Substitutions in a nanobody against a GatB/YqeY domain-containing protein

The target was a GatB/YqeY domain-containing protein from Alphaproteobacteria: MPEHHPEPDHAGQMKARMRLDLKEAMKGKRAEEITVLRVLLAAIDNAEAPDIGSAPLQVAGLSNEVERLALSPEKLRAILAAEIADREQAAAQFAPLGQGERAEALLREAEIVRRYCGG

The starting binder was a nanobody of 122 residues: EVQLVESGGGVVQPGGSLRLSCAASGFTFDFYSMYWYRQAAGIERELIASINSLGSTLYVDSVKGRFTISRDNSENTMYLQMNSLRAEDTGLYYCARRDYGDDGSGYVYVYWGQGTLVTVSS

The predicted pose of the binder on its target:
């Protein structure tokens, strides 16, 4: 059966969700969530950055313009997985050095990222 | 409503410097990546620099090492320090917010300022 709704824009929907969660984390002064969410938004922004030196994809104008970015759902999932893996790998390196608090903080951050992987 | 207002343009000799400002309002500035574009007469606007919400920066090769993008989130302002200016840098400079909207549509919206003119000539 053909699909009746547009294909989801995972990056746009994910960033909207992250920004809402960031506002709530700031209200609650939840520092670890704030830090992780800002990192995730930056990582997605970096992956969506236009090719340097290419022409803009949309018409230059005097008002708002609309374009669709090409960040795939697979690329988004890979970005989130990399953020998890980086934190887990760093935690594994700090734990045998006697820095268990740093290792545990990194694992908590990885769990914050993991919240967005099931979406 | 999203508003971006550029300032700081002017006439400068080759080798000179200018500092552009972009005052932002109508959104939570520190949640968004911000961009500088420029447009020479008769050509399309080109992206020249970007800065993400954490302050990480990207530049096109033609400005790298000469231009510095920065932001002050407490003042809702982005800057472009332009050094070693060349005739080829002449044009209208626009700040932009380029990102998905809060409307769930999946479209990317670009909000522009009015631009500030930079002229590099003797």
């Amino acid at each position: 059966m053909p699909e009746h709704h547009p294909e989801p824009d995972h990056a746009g929907q994910m960033k909207a969700r992250m920004r809402l969660d960031l506002k709530e984390a700031m209200k609650g002064k939840r520092a670890e969530e704030i830090t992780v969410l800002r990192v995730l938004l930056a990582a997605i922004d970096n992956a969506e950055a236009p090719d340097i030196g290419s022409a803009p994809l949309q018409v230059a104008g005097l008002s708002n313009e609309v374009e669709r970015l090409a960040l795939s759902p697979e690329k988004l999932r890979a970005i989130l997985a990399a953020e998890i893996a980086d934190r887990e790998q760093a935690a594994a390196q700090f734990a045998p050095l006697g820095q268990g608090e740093r290792a545990e903080a990194l694992l908590r951050e990885a769990e914050i990222v993991r919240r967005y992987c099931g979406g | 409503e999203v508003q971006l207002v550029e300032s700081g343009g002017g006439v400068v000799q080759p080798g000179g410097s200018l500092r552009l400002s972009c005052a932002a309002s109508g959104f939570t500035f520190d949640f968004y990546s911000m961009y500088w574009y420029r447009q020479a007469a008769g050509i399309e606007r080109e992206l020249i620099a970007s800065i993400n919400s954490l302050g990480s920066t990207l530049y096109v090769d033609s400005v790298k090492g000469r231009f510095t993008i920065s932001r002050d989130n407490s003042e809702n302002t982005m800057y472009l320090q332009m050094n070693s200016l060349r005739a080829e840098d002449t044009g209208l400079y626009y700040c932009a917010r380029r990102d998905y909207g809060d409307d769930g549509s999946g479209y990317v919206y670009v909000y522009w300022g009015q631009g500030t003119l930079v002229t590099v000539s003797s």

The site had a helical part, where target Lys15, Arg19, Lys23 and Arg38 lay among the nonpolar Leu22, Met26, Leu41 and Ala42 and the acidic Asp45 and Glu48. It continued through a loop from Ala49 to Pro56 and took in a short strand from Glu65 to Glu67. Residues are numbered sequentially along each chain, without an antibody numbering scheme.

All structures and outcomes here were computed from predicted interfaces, and none was measured. Each round compared a substitution with the working design, the best sequence up to that point. The starting nanobody could not be placed reliably on the target, so its contacts were unknown.

Round 1 made D99T in CDR3, replacing an aspartate of unknown contacts with a neutral, branched side chain. In terms of predicted binding, this was a step backward from the working design. The variant had no dependable pose either, so the structure offered no explanation.

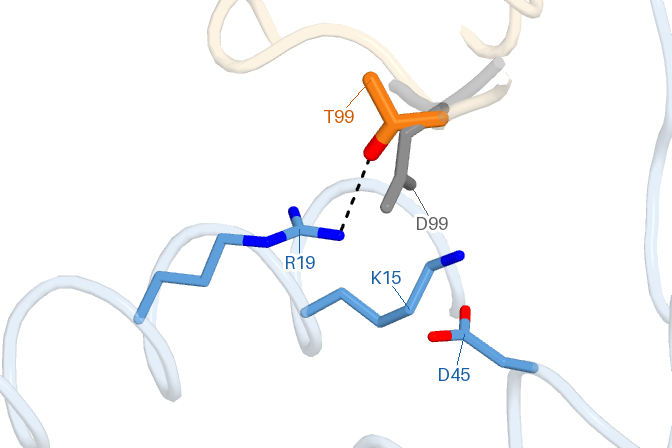
D99T is shown with the old side chain in gray, the new one in orange, and target Lys15, Arg19 and Asp45 in blue. Only one of the repeated predictions is pictured each time, with dashes for its possible hydrogen bonds; a bond that most other predictions lack is treated as absent in the text.

Round 2 moved next door with R98W, exchanging a flexible, positive CDR3 side chain for a broad aromatic one. The substitution was predicted to reduce affinity and was dropped. The pose remained uncertain, although the result suggested that the arginine supplied something that bulk alone could not.

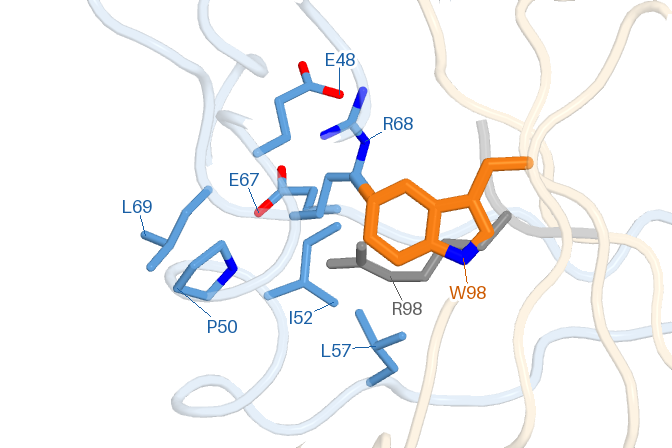
R98W is shown with target Glu48, Pro50, Ile52 and Glu67 among the surrounding residues.

Round 3 tried Y109T, shrinking a CDR3 tyrosine whose partners were likewise undefined. Computed binding was essentially unchanged, and the working design kept its tyrosine. The threonine only brushed target Asn64, Glu65 and Val66, perhaps too lightly to matter.

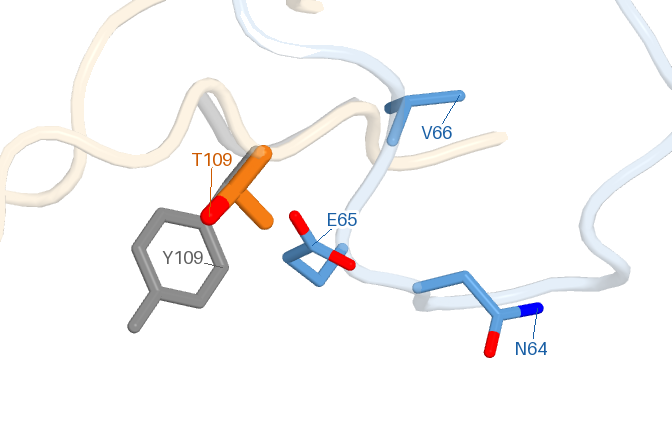
Y109T is shown beside target Asn64, Glu65 and Val66.

Round 4 returned to binder Arg98 and reversed its charge with R98D. This variant was predicted to associate less readily than the working design, and again no reliable pose emerged. Since both tryptophan and aspartate fell short, the position probably benefited from arginine's positive charge, its reach, or both.

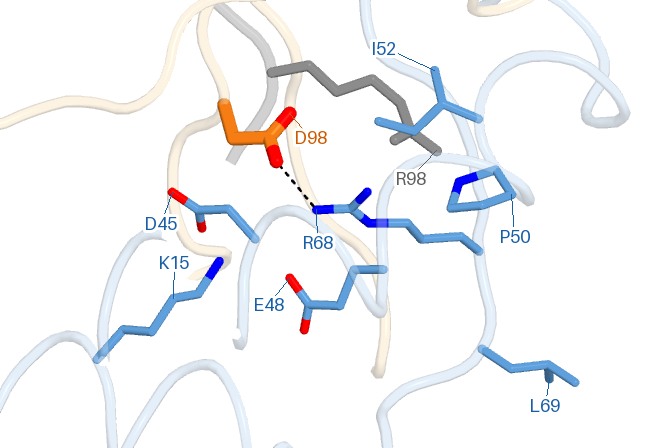
R98D is shown with target residues including Lys15, Asp45, Glu48 and Pro50.

Round 5 made V108R, putting a long, charged side chain in place of a compact CDR3 valine with no assigned contacts. For modelled binding it was a setback, and the valine stayed. The variant could not be placed with confidence, so no particular contact could be blamed.

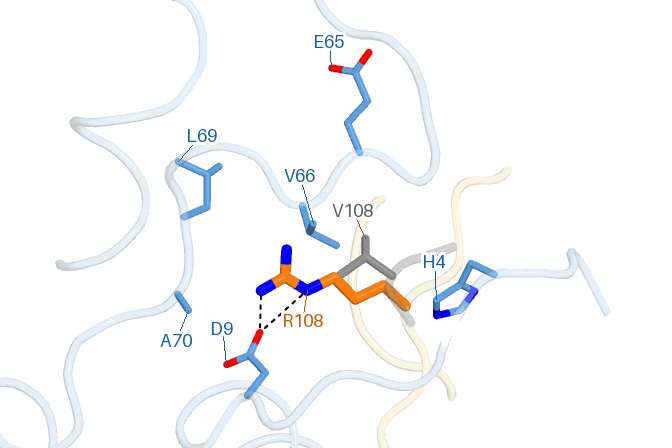
V108R is shown with the old binder laid onto the new pose, near target Glu65, Val66, Leu69 and Ala70.

Round 6 turned to CDR1 with T28D, introducing a negative charge at a threonine whose partners were unknown. The prediction classed it as affinity-enhancing, and it became the working design. The complex now had a credible pose, in which binder Asp28 formed a salt bridge with target Lys23. A carboxylate suited this basic stretch of helix, and the pairing plausibly helped to settle the nanobody in one orientation.

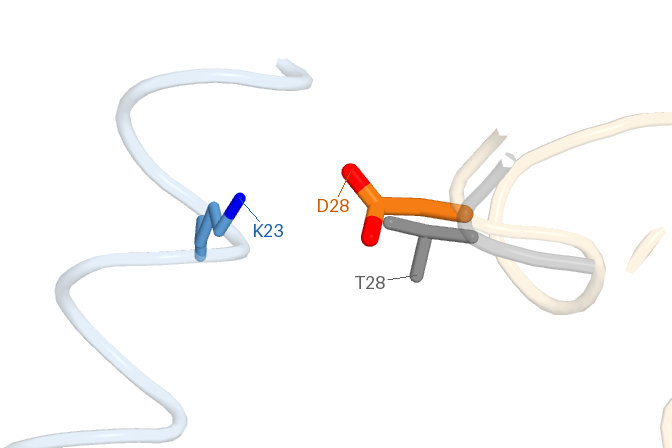
T28D is shown with target Lys23.

Round 7 made D30E in CDR1, lengthening an aspartate that had a salt bridge and a backbone hydrogen bond to target Arg38. Computed binding improved, and the substitution was carried forward with T28D. Glu30 kept the salt bridge, though not the hydrogen bond. Elsewhere, binder Asp28 now rested against target Lys23, and framework Glu44 and Leu47 met target Ala55 and Ile52, respectively. The extra methylene may have preserved the charge pair while letting the rest of the nanobody sit closer.

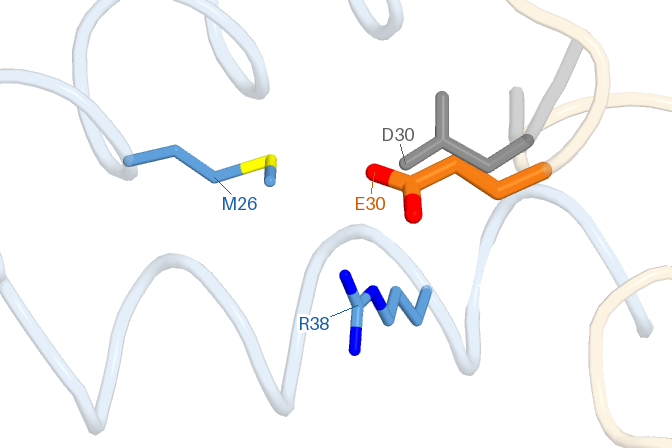
D30E is shown with target Met26 and Arg38.

Round 8 tested L58K in CDR2, where the leucine only grazed target Ile52. The variant was expected to associate far less readily than the working design and was set aside. It no longer had a well-defined pose. Losing so light a contact hardly explained this, and the added positive charge seemed a likelier cause.

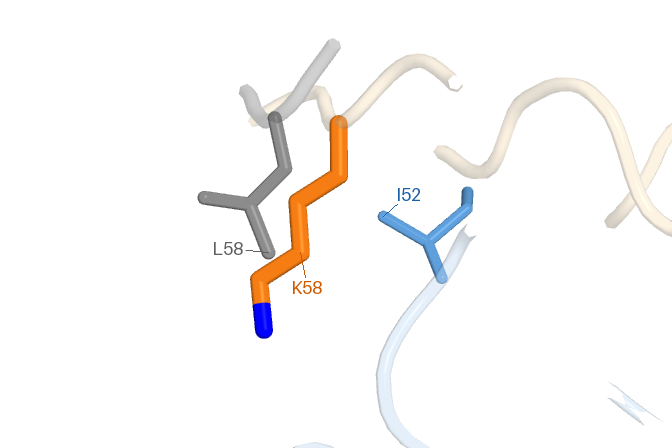
L58K is shown with target Ile52.

Round 9 made Y107R at a CDR3 tyrosine in marginal contact with target Glu67. In predicted binding, the variant fell behind the working design. The arginine lay against target Glu65 and formed a salt bridge with it, but framework Tyr37 and Arg45 lost their contacts with target Pro56, as did Glu44 with target Ala55. The new charge pair apparently came at the price of more valuable packing along the target loop.

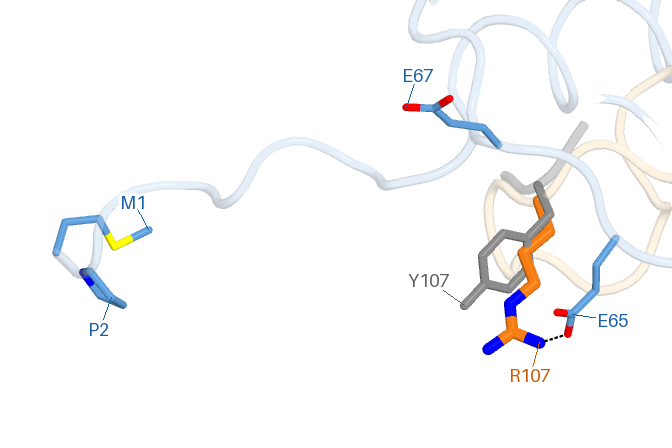
Y107R is shown with target Met1, Pro2, Glu65 and Glu67.

Round 10 tried S33K in CDR1, where the serine was hydrogen-bonded to target Asp45. It was predicted to reduce affinity sharply, and the serine was retained. The variant had no trustworthy pose. Lysine can in principle pair with aspartate, but a gap that a serine hydroxyl already spanned probably left no room for it.

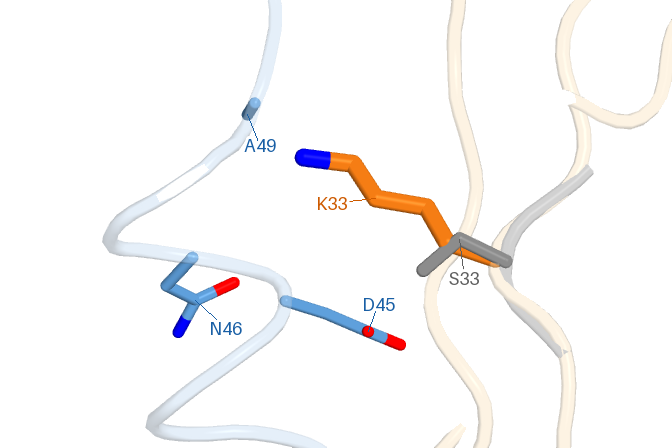
The S33K variant is laid onto the earlier design's pose, with target Asp45, Asn46 and Ala49.

Round 11 made V108Q at the CDR3 valine, which in the working design sat against target Glu67. Computed binding was greatly weakened, and the placement of the nanobody became uncertain. Valine's branched side chain favors an extended backbone, which would suit a segment lying beside the target strand. That could explain why both glutamine and the earlier arginine, each longer and more polar, ranked below it.

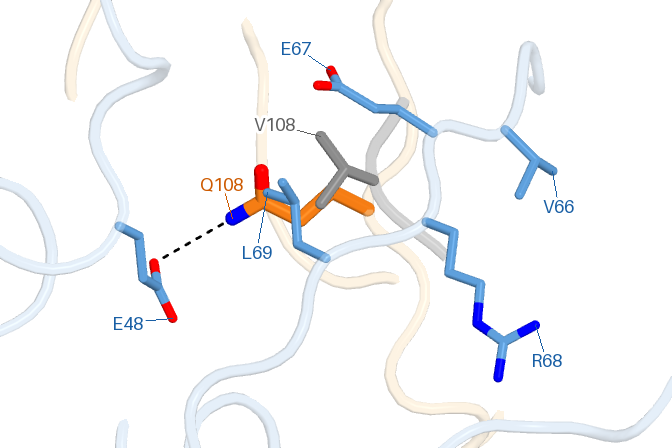
V108Q is shown with target Glu48, Val66, Glu67, Arg68 and Leu69.

Round 12 introduced N52E in CDR2, replacing an asparagine that was hydrogen-bonded to target Asn46. The variant was modelled as associating much less readily than the working design. With no reliable pose the cause remained open, but a longer, charged side chain may have fitted poorly so near target Asp45.

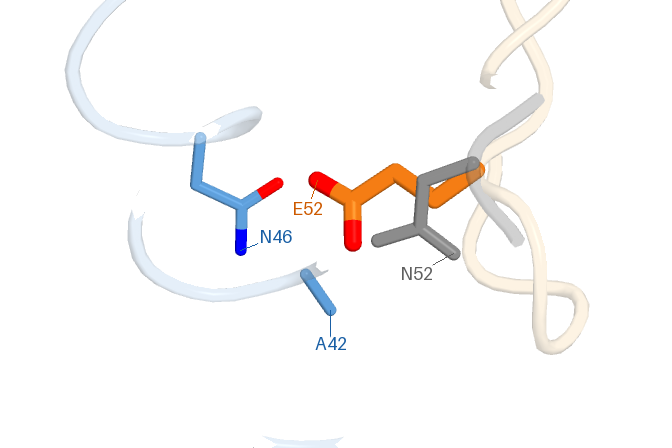
The N52E variant is laid onto the earlier design's pose, with target Ala42 and Asn46.

Round 13 revisited binder Leu58, still just within reach of target Ile52, with L58D. In terms of predicted binding this was an improvement, and it joined T28D/D30E in the working design. Asp58 made fuller contact with target Ile52, although a carboxylate is no obvious partner for isoleucine. Set beside the lysine result, this suggested a preference for negative over positive charge, or for a shorter side chain, but no salt bridge appeared to account for it.

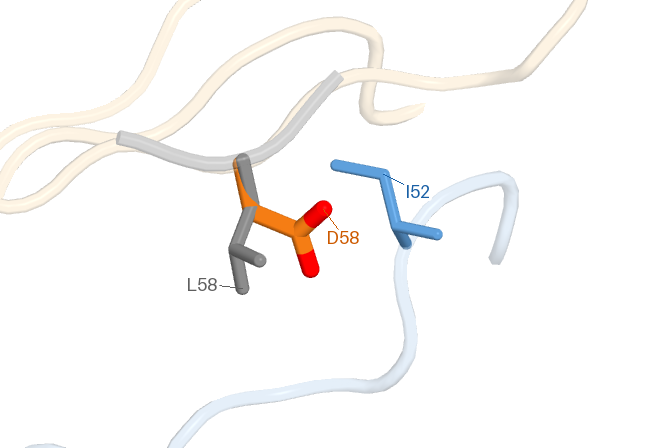
L58D is shown with target Ile52.

Round 14 made F31L in CDR1. The phenylalanine lay across target Arg19, Leu22, Lys23 and Met26, with a backbone hydrogen bond to Arg19. The substitution was predicted to be roughly affinity-neutral, so the phenylalanine stayed. Leucine kept the hydrogen bond and the packing against target Arg19 and Leu22 while giving up Lys23 and Met26, which implied that the retained contacts mattered most.

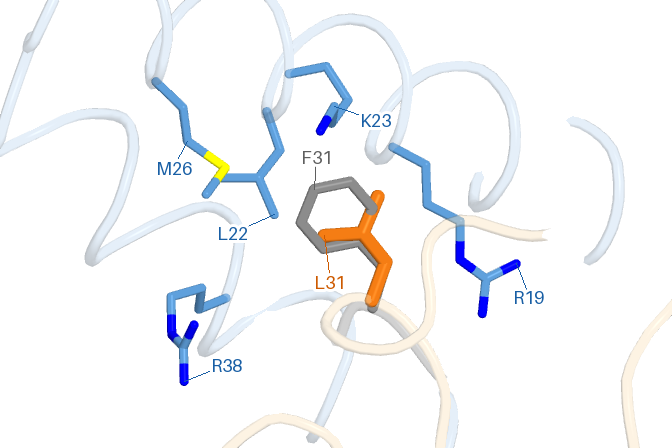
F31L is shown with target Arg19, Leu22, Lys23, Met26 and Arg38.

Round 15 tested S53I at a CDR2 serine that made only glancing contact with target Arg38 and Ala42. Computed binding improved, and the isoleucine entered the working design. It nestled against target Arg38 and Leu41 and made a backbone hydrogen bond to Arg38, while binder Asn52 lost its hydrogen bond to target Asn46. Covering the leucine and the aliphatic stem of the arginine, together with the new hydrogen bond, presumably outweighed that loss.

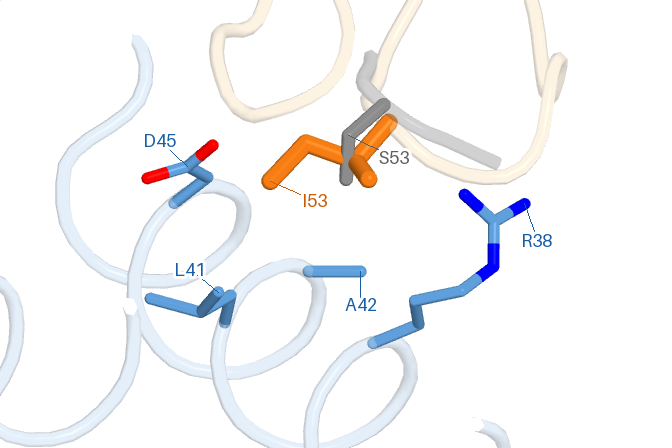
S53I is shown with target Arg38, Leu41, Ala42 and Asp45.

Round 16 made F31W, enlarging the CDR1 ring that covered target Arg19, Leu22, Lys23 and Met26. The variant was predicted to associate far less readily than the working design, and it could not be docked with confidence. Given that leucine had been tolerated, this patch seemed to accept a medium-sized hydrophobic group but not the bulk of an indole.

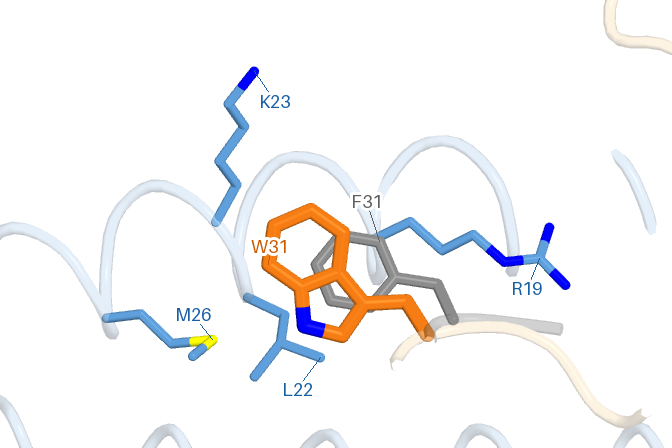
F31W is shown with target Arg19, Leu22, Lys23 and Met26.

Round 17 tried S33N, putting an amide in place of the CDR1 hydroxyl that bonded to target Asp45. For predicted binding it was a large step backward, and the pose was again unresolved. Asparagine is neutral and can donate hydrogen bonds, yet like lysine it fared poorly, which pointed to size as the likely shared problem.

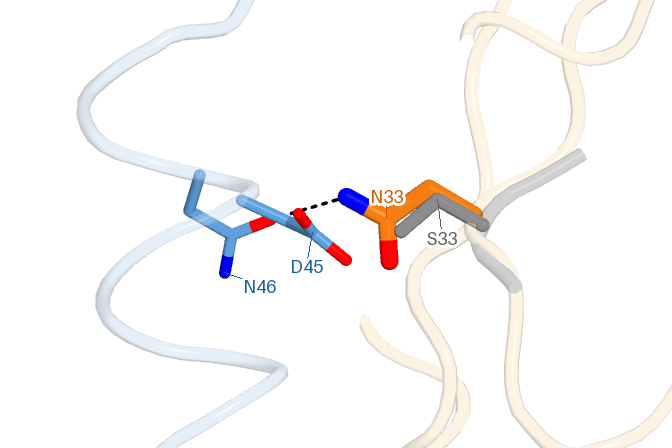
S33N is shown with target Asp45 and Asn46.

Round 18 made G104Q, adding a side chain to a CDR3 glycine that skimmed target Gln13. The prediction was approximately affinity-neutral, and the glycine was kept. The glutamine found no consistent partner on the target, as might be expected at the edge of an interface.

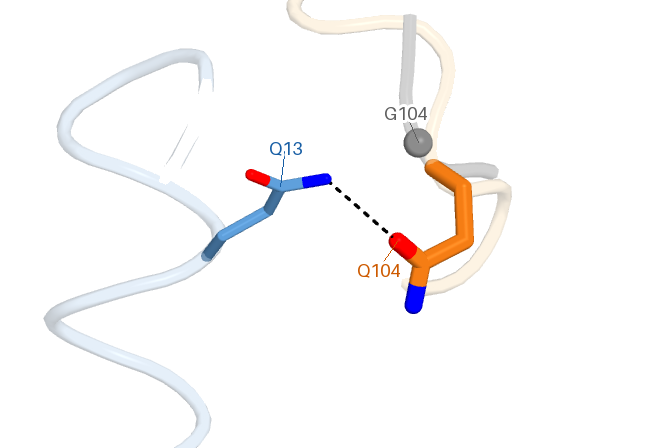
G104Q is shown with target Gln13.

The best design of the series carried T28D/D30E/S53I/L58D, had a confidently modelled interface, and ranked far above the start in predicted binding: EVQLVESGGGVVQPGGSLRLSCAASGFDFEFYSMYWYRQAAGIERELIASINILGSTDYVDSVKGRFTISRDNSENTMYLQMNSLRAEDTGLYYCARRDYGDDGSGYVYVYWGQGTLVTVSS

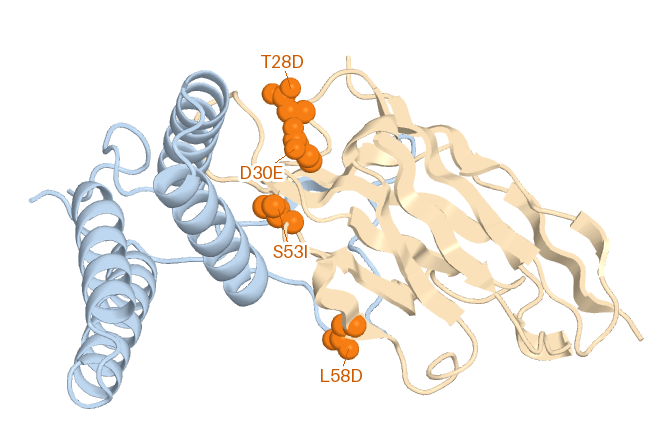
The whole final complex is shown with the target in pale blue, the binder in pale orange, and the T28D/D30E/S53I/L58D side chains as orange spheres.

Along the target's helices, the predictions favored acidic side chains facing basic ones, with moderately sized hydrophobic groups alongside. Binder Asp28 paired with target Lys23. Glutamate was preferred to aspartate at binder position 30, although its salt bridge to target Arg38 was not among the final model's contacts. Phenylalanine or leucine at binder position 31 suited the patch around target Leu22, while binder Ile53 and Leu54 together covered target Arg38, Leu41 and Ala42. Opposite target Asp45, the small hydroxyl of binder Ser33 was favored over both larger replacements.

In CDR3, the predictions favored keeping Arg98 and Asp99, and the final model suggested why. Arg98 formed a salt bridge with target Glu67, hydrogen-bonded to the backbone of Glu48 and lay against Pro50. Asp99 paired with target Lys15 and Arg19, despite the nearby like charge of Asp45. Binder Val108 and Val110 made backbone hydrogen bonds with target Glu67 and Glu65, consistent with a need for strand-forming residues. Binder Tyr100, never varied, packed against the helices and hydrogen-bonded to target Glu48. The target loop from Pro50 to Pro56 was held by binder Tyr35 and Asp58 and by framework Tyr37, Glu44 to Leu47, and Trp112.

The changes to avoid in the binder, by these predictions, were larger side chains at 33, tryptophan at 31, glutamate at 52, lysine at 58, long polar residues at 108, and loss of the charges at 98 and 99. They also favored tyrosine at 107, with the framework seated on the target loop, over an arginine that gained a salt bridge while that packing loosened.